# Mutating a minibinder against a Lentimicrobium T9SS type A sorting domain-containing protein

The binder covered a patch of target strands and adjoining loops, where tyrosines and other hydrophobic side chains lay among serines and acidic residues. The target was a T9SS type A sorting domain-containing protein from unclassified Lentimicrobium, and the sequence may represent just one domain.

Target sequence: MKKIFTILLIITASLQLSAQNFYFEPSNELSKVIGISSSSYLRLNILRNPAVDTVRLKYELVTNTIPDEWYRSYCDNHGCMSSLPEYGEMSPLFDEFTSYIELSFDPLYIDGSGAVAYYIYESGDYDNGQTMTFNVETEGFVGIEDRFAESIFISPNPFQNFINVSNDQDIQELNLYDITGKQIQTISTIASTQYTMETSQLNNGIYLLEIIDMFGNKTTRKLTKN

Starting binder, 88 residues: NESKFDFNFFFIHQIVRLLKEMMRSPDEELKELARKILKKIQSPDFRIEEIIELLKKALKRVEDSDDPEDKKIKKMIKKVIKELEKEL

Predicted structure:
């Protein structure tokens, strides 16, 4: 009785997770490093589950962090436009027909990065859609938070009685969390390029340390106490 | 909604090539005009007349220049204007 009930729960959960009428190829996410002055293309295909006769899809723009200075275009089976449409309908999928979204970007000599995400869903079934994501960055681009993360030095790790944190710029704040997300310590208004946390009273285990600089940049490091 | 895909995209490649040449110029006003044109071609309601107006402003900035890069830009602007005017 209990084993049969457990099997039914697993089957029910699996059916809900795998019951989709369309899928993306090769993936639901693409990332590309692009040149600063040439058109670069990213394309994801949309295919019908063969068990379904016709799939009618709509889309909604849910993420757009592309720099305003970049040229961008959007193409699908209806054609191309020089903007990212916020919503619309795709050509129906039936028989051997497939659909796609193809984005292109030209940074026009402006370094940067960004992402575009479209939520794709069946007409009349908004709650069961899937997100398609495109990530781009210019060659050699290092974002402000990436530069901050690279400048942070933490030792020792594993730690025992102390953690020393150093940075090229003044540190504003340190927040220490345990693995459950409970805040263990907060050190504010440090205004120094170095700080030593006393940790002898902490239990052994995994901790997350959030470091915030004087400009509000943040990074998080995983640390282990032995 | 079909009209968003048809006409305006056809000339985009020529315009983007021109914008790249304008963005390479040391003339800050010419670069600002390139940014304005970019913004217009990406507007959902852009009008060809607005693009031509901005191109004519850019043409005026390079019209009398002896600089070889400005002469290239001048030639490209005139070509783009001519093609766009055919669609009016």
């Amino acid at each position: 009785m209990k084993k049969i009930f457990t099997i039914l729960l697993i089957i029910t959960a699996s059916l809900q997770l795998s019951a989709q009428n369309f899928y993306f190829e090769p993936s639901n996410e693409l990332s590309k490093v692009i040149g600063i002055s040439s058109s670069s293309y990213l394309r994801l295909n949309i295919l019908r589950n063969p068990a379904v006769d016709t799939v009618r899809l709509k889309y909604e723009l849910v993420t757009n962090t592309i720099p305003d200075e970049w040229y961008r275009s959007y193409c699908d089976n209806h054609g191309c436009m020089s903007s990212l449409p916020e919503y619309g309908e795709m050509s129906p999928l039936f028989d051997e027909f497939t659909s796609y979204i193809e984005l292109s970007f030209d940074p026009l000599y402006i370094d940067g990065s960004g992402a575009v995400a479209y939520y794709i869903y069946e007409s009349g079934d908004y709650d069961n859609g899937q997100t398609m994501t495109f990530n781009v960055e210019t060659e050699g681009f290092v974002g402000i938070e990436d530069r901050f993360a690279e400048s942070i030095f933490i030792s020792p790790n594993p730690f025992q009685n102390f953690i020393n944190v150093s940075n090229d710029q003044d540190i504003q704040e340190l927040n220490l969390y345990d693995i459950t997300g409970k805040q263990i310590q907060t050190i504010s208004t440090i205004a120094s390029t170095q700080y030593t946390m006393e940790t002898s009273q902490l239990n052994n285990g995994i901790y997350l340390l959030e470091i915030i600089d004087m400009f509000g940049n943040k990074t998080t490091r995983k640390l282990t106490k032995n | 909604n079909e009209s968003k895909f048809d006409f305006n995209f056809f000339f985009i490649h020529q315009i983007v090539r021109l914008l790249k040449e304008m963005m390479r110029s040391p003339d800050e006003e010419l670069k600002e005009l390139a940014r304005k044109i970019l913004k217009k071609i990406q507007s959902p309601d852009f009008r060809i007349e607005e693009i031509i107006e901005l191109l004519k402003k850019a043409l005026k900035r390079v019209e009398d220049s002896d600089d070889p890069e400005d002469k290239k830009i001048k030639k490209m602007i005139k070509k783009v204007i001519k093609e766009l005017e055919k669609e009016l």

All structures and binding changes here were computational predictions, not experimental observations. Each candidate carried one or two binder mutations and was compared with the current lead, initially the starting design.

## The N-terminal loop and helix 2

The first candidate, K4R with Q42R, ranked about level with the start and was not kept. In the N-terminal loop, R4 added a salt bridge to target D76 and a hydrogen bond to target Y59. On helix 2, R42 formed a salt bridge with target D68 but brought its positive charge close to target R72, so gains and costs may have cancelled.

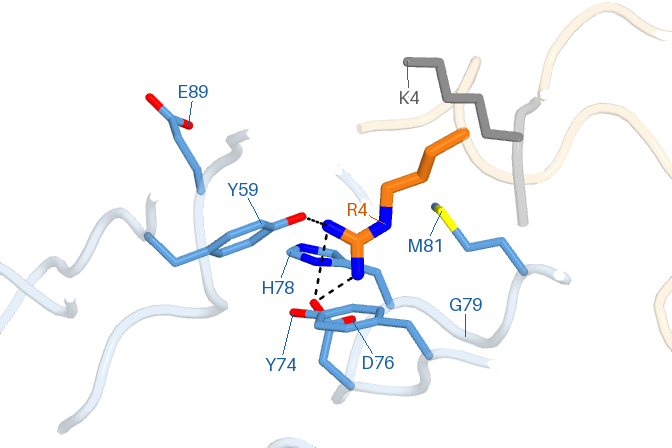
K4R near target Y59, D76 and M81, with the old side chain in gray, the new one in orange and target residues in blue. Dashes in these pictures mark polar contacts in a single prediction; only those that persist from model to model count as bonds in the text.

D6W with Q42N ranked better and became the current lead. Loop residue D6 had made no lasting contact, whereas the broad tryptophan ring lay against target H78, G79, C80 and M81. The shorter N42 kept the hydrogen bond to target R72 and traded that residue's backbone for W70's as a further partner. Either mutation could have been responsible.

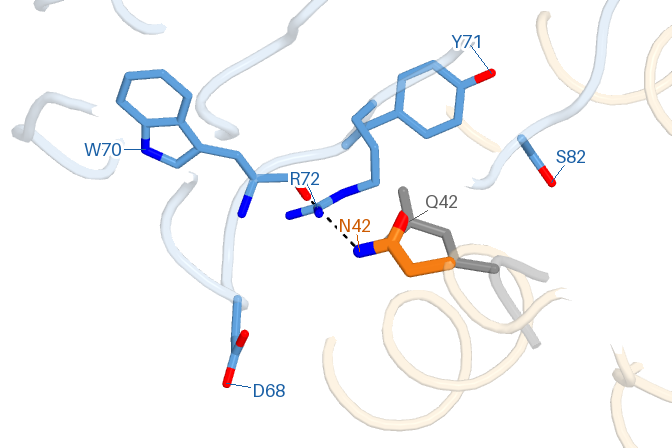
Q42N beside target W70, Y71 and R72.

W6S left the ranking essentially unchanged, so W6 stayed. Serine gave up the tryptophan's packing and only grazed target C80. That this cost so little suggested that Q42N had supplied the earlier gain, or that removing the aspartate had mattered more than adding the ring.

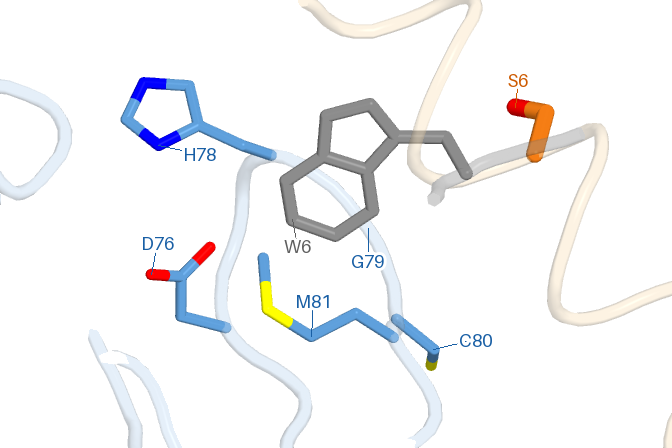
W6S next to target H78, G79, C80 and M81.

## Helix 1 and the flanking loops

Pairing F5Y with K20M was expected to reduce affinity sharply, and the candidate was dropped. The model could no longer place the binder reliably. Loop residue F5 had rested against target M81, while K20 on helix 1 had formed a salt bridge with target D106, hydrogen-bonded to the S37 backbone and leaned on L108. Methionine could replace neither polar interaction, a plausible cause, although the mutations were not separated.

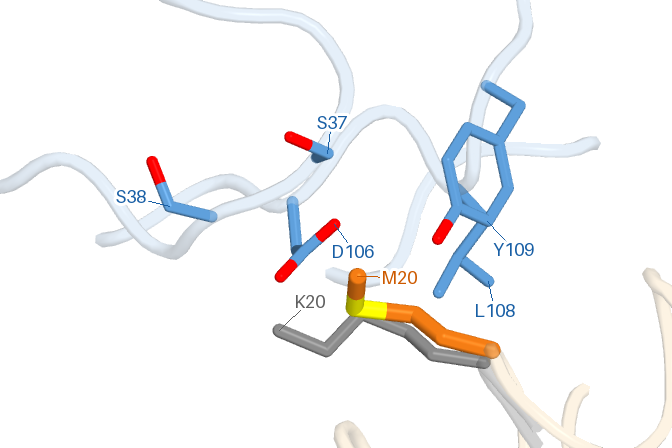
K20M near target S37, D106 and L108.

Two helix 1 mutations, I12L and M23L, together ranked better and were carried forward. Position 12 exchanged target Y71 for C80 while keeping S82, and position 23 moved from target Y109 to L108. Binder W6 also reached target D76, and binder K4 hydrogen-bonded to the target's Y87 backbone. The leucines may have fitted the surface more closely, but neither could be credited alone.

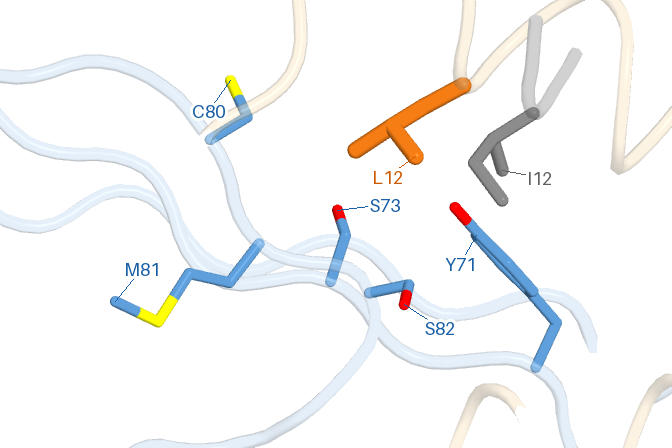
I12L among target Y71, C80 and S82.

F9Y with V16I, also on helix 1, ranked worse and was set aside. The new hydroxyl at position 9 hydrogen-bonded to target E102, but the ring left target Y41 for C75. The larger I16 kept target Y71 and lost D106, and binder L12 came away from target C80. The added hydrogen bond apparently did not make up for the disturbed packing.

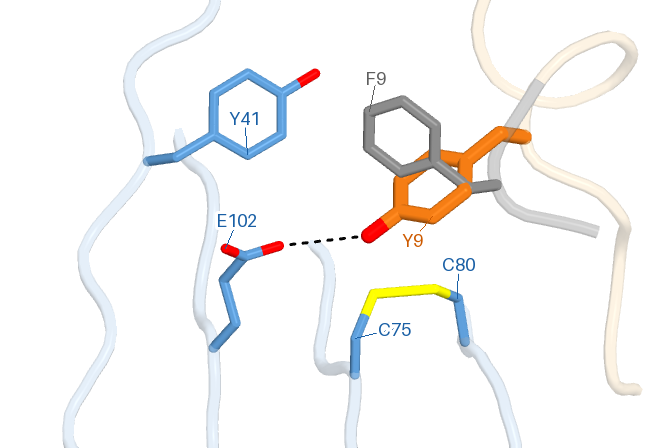
F9Y with target Y41, C75, C80 and E102.

Reduced affinity was also expected for F11L with S43E, which was not retained. Position 11 on helix 1 had no persistent target contact in either form, and loop position 43 only brushed target S83. Binder N42 lost its hydrogen bonds to the target backbone at D68 and W70, and binder K4 lost its bond to target Y87. The effect was presumably indirect.

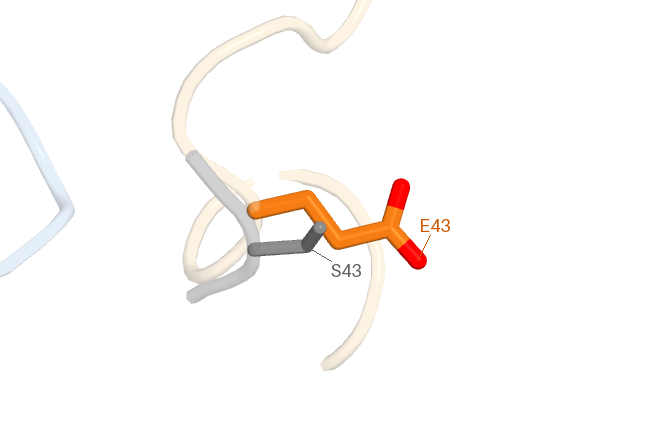
S43E, with no target residue close enough to be drawn.

The candidate carrying K20I and R24N ranked far below the current lead and was discarded. No dependable binding arrangement emerged. Isoleucine removed the charge facing target D106, and asparagine shortened a helix 1 side chain that had lain against target Y109. As with K20M, suspicion fell on a hydrophobic residue facing an aspartate, though a second mutation again clouded the reading.

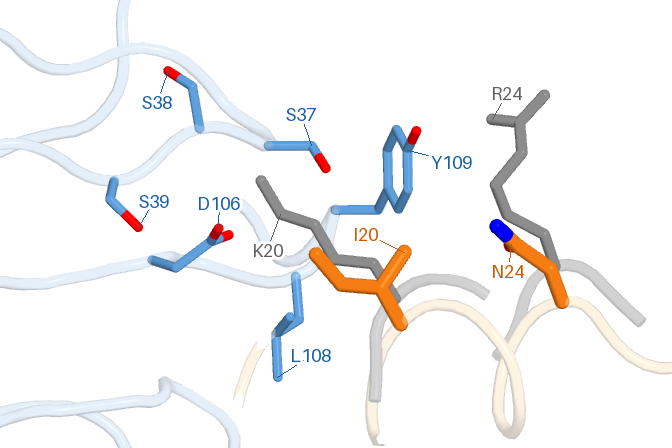
K20I and R24N near target D106, L108 and Y109.

K20R alone was expected to enhance affinity, and it joined the current lead. Arginine preserved the salt bridge with target D106 and the contact with L108. It gave up the hydrogen bond to target S37, but lay against Y109 and gained a backbone hydrogen bond to it. Its longer reach and flat guanidinium group probably suited an acid with an aromatic ring nearby.

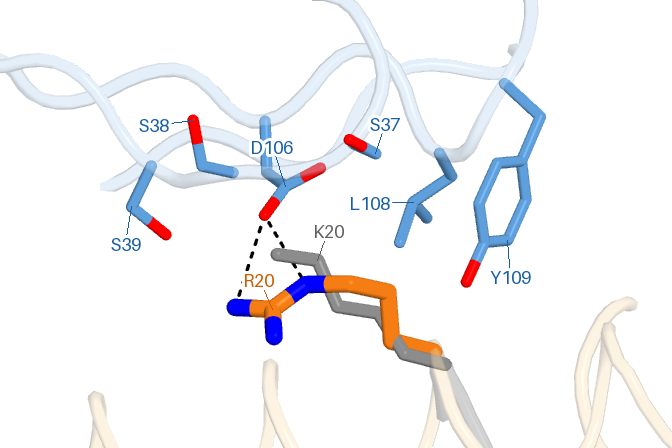
K20R beside target S37, D106, L108 and Y109.

## Both helices around target Y71 and L108

With L38M on helix 2, the ranking fell steeply, so leucine stayed. L38 had touched target E69, W70, Y71 and L108, and methionine kept all but W70. However, the whole binder shifted, and despite new contacts elsewhere, binder W6 came away from target Y74, D76 and H78. The longer side chain may have been hard to accommodate without moving the helix.

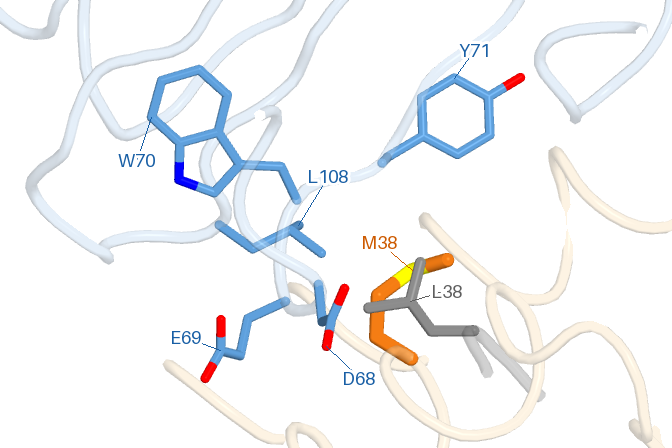
L38M against target E69, W70, Y71 and L108.

R20Q with I41V ranked much worse and was not adopted. Glutamine hydrogen-bonded to target D106 and the S37 backbone, but lacked the salt bridge and the packing against L108 and Y109. On helix 2, the smaller V41 kept its backbone hydrogen bond to target S82 but no longer nestled against that residue. A neutral hydrogen bond looked like a poor substitute for the charge pair, though I41V may have shared the blame.

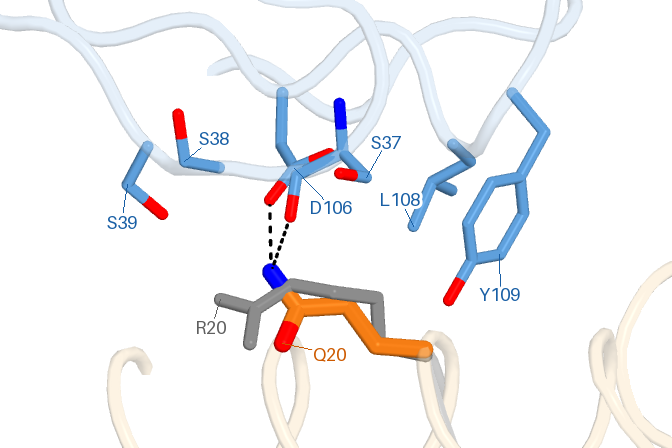
R20Q facing target S37, D106, L108 and Y109.

The single mutation L38V ranked better and became part of the current lead. Valine kept target E69 and L108 while letting go of W70 and Y71, and binder R20 lost touch with target L108. The contacts alone did not explain the gain. Taken with L38M, it suggested that a compact side chain let helix 2 sit more comfortably.

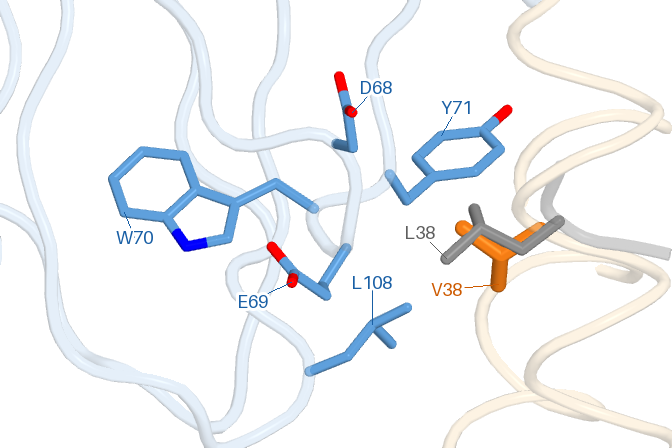
L38V near target E69, W70, Y71 and L108.

For F7L with V16I, a large drop in affinity was expected, and the current lead stood. Loop position 7 kept its backbone-to-backbone hydrogen bond with target C80. I16 added target L108 to its contacts with Y71 and D106, but binder R20 left target Y109 and binder W6 left target D76. Both candidates containing V16I had ranked lower, hinting at crowding, although it was never tested alone.

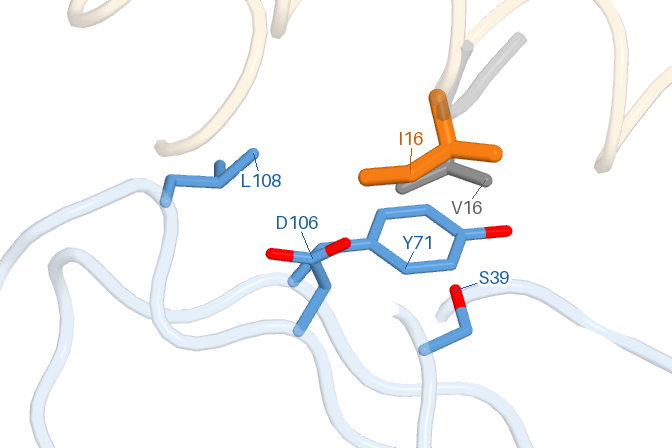
V16I among target Y71, D106 and L108.

## The rim and the face of helix 1

E2S with F5Y was expected to enhance affinity, and both loop mutations were kept. Before and after, position 2 only skimmed target Y87 and position 5 only skimmed target C80 and M81, so the contacts offered no explanation. Tyrosine's acceptability here pointed further toward K20M as the cause of the earlier collapse, though the surrounding binder had since changed.

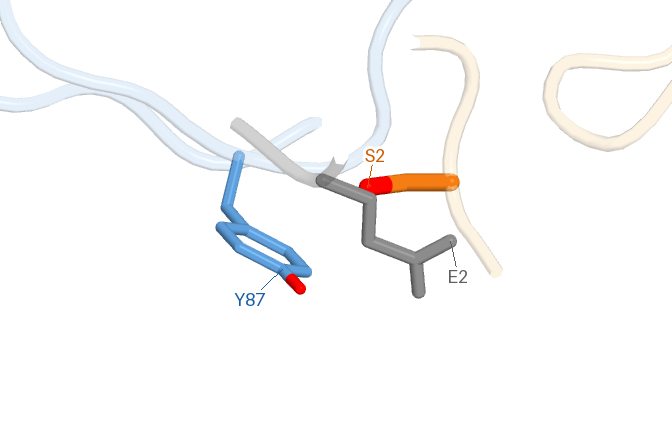
E2S near target Y87.

K31R made no appreciable difference to the ranking and was left out. Neither side chain at this helix 2 position engaged the target consistently, and the charge was unchanged.

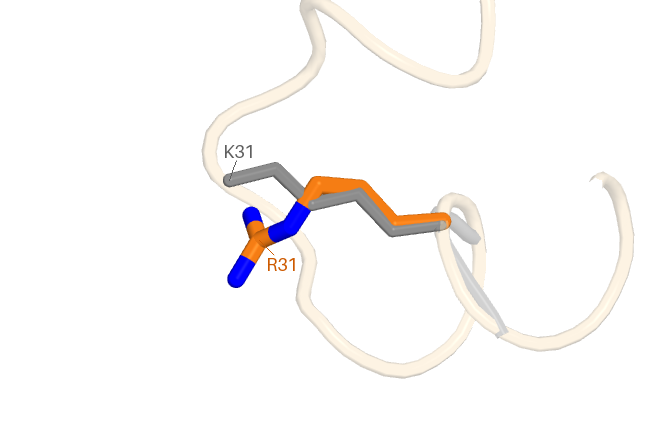
K31R, with no target residue near enough to be drawn.

L12V ranked worse, so L12 remained. Leucine had lain against target C80 and M81, whereas valine kept C80 and swapped M81 for Y71. Binder H13, I15 and L19 gained contacts, while binder P44 lost target S83. Valine, like the original isoleucine, branches close to the backbone, and leucine's shape may have suited this spot better.

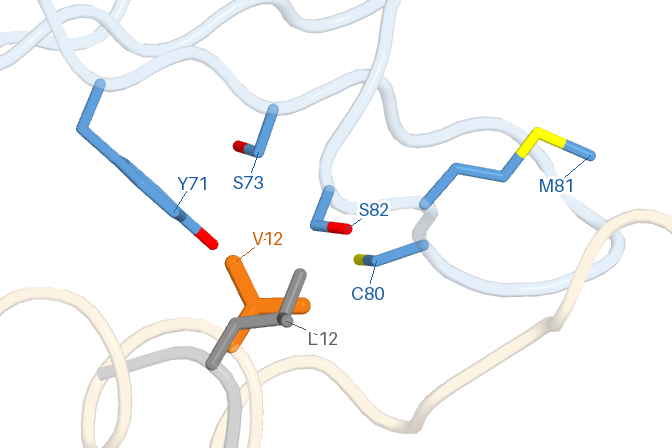
L12V beside target Y71, C80 and M81.

## The interface as a whole

The best design carried E2S, F5Y, D6W, I12L, K20R, M23L, L38V and Q42N. It ranked far better than the start, with a confidently predicted interface.

Final binder: NSSKYWFNFFFLHQIVRLLREMLRSPDEELKELARKIVKKINSPDFRIEEIIELLKKALKRVEDSDDPEDKKIKKMIKKVIKELEKEL

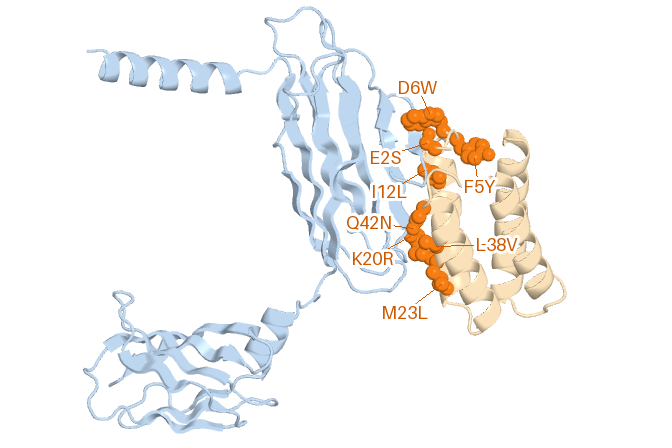
The final complex, with the target in pale blue, the binder in pale orange and side chains that differ from the start as orange spheres.

The predictions favored a positive charge at binder position 20, preferably arginine, paired with target D106 and lying against Y109. They also favored leucine at 12 against target C80 and M81, and compact valine at 38 against target L108. Asparagine at 42, hydrogen-bonding to target R72 and the D68 and W70 backbones, was favored too, though never tested alone.

The remaining modelled interface rested largely on binder F9 against target Y41 and C80, V16 and I41 against target Y71, and L23 and R24 against target Y109. The backbones of binder F7 and I41 hydrogen-bonded to target C80 and S82. Binder W6 covered a broad area, but serine had ranked about as well when tried.

The predictions argued against methionine at 38 and valine at 12 and, from paired mutations only, against an uncharged residue at 20 or isoleucine at 16. Overall, they favored charge pairing at target D106 and well-fitted hydrophobic side chains over simply adding contacts.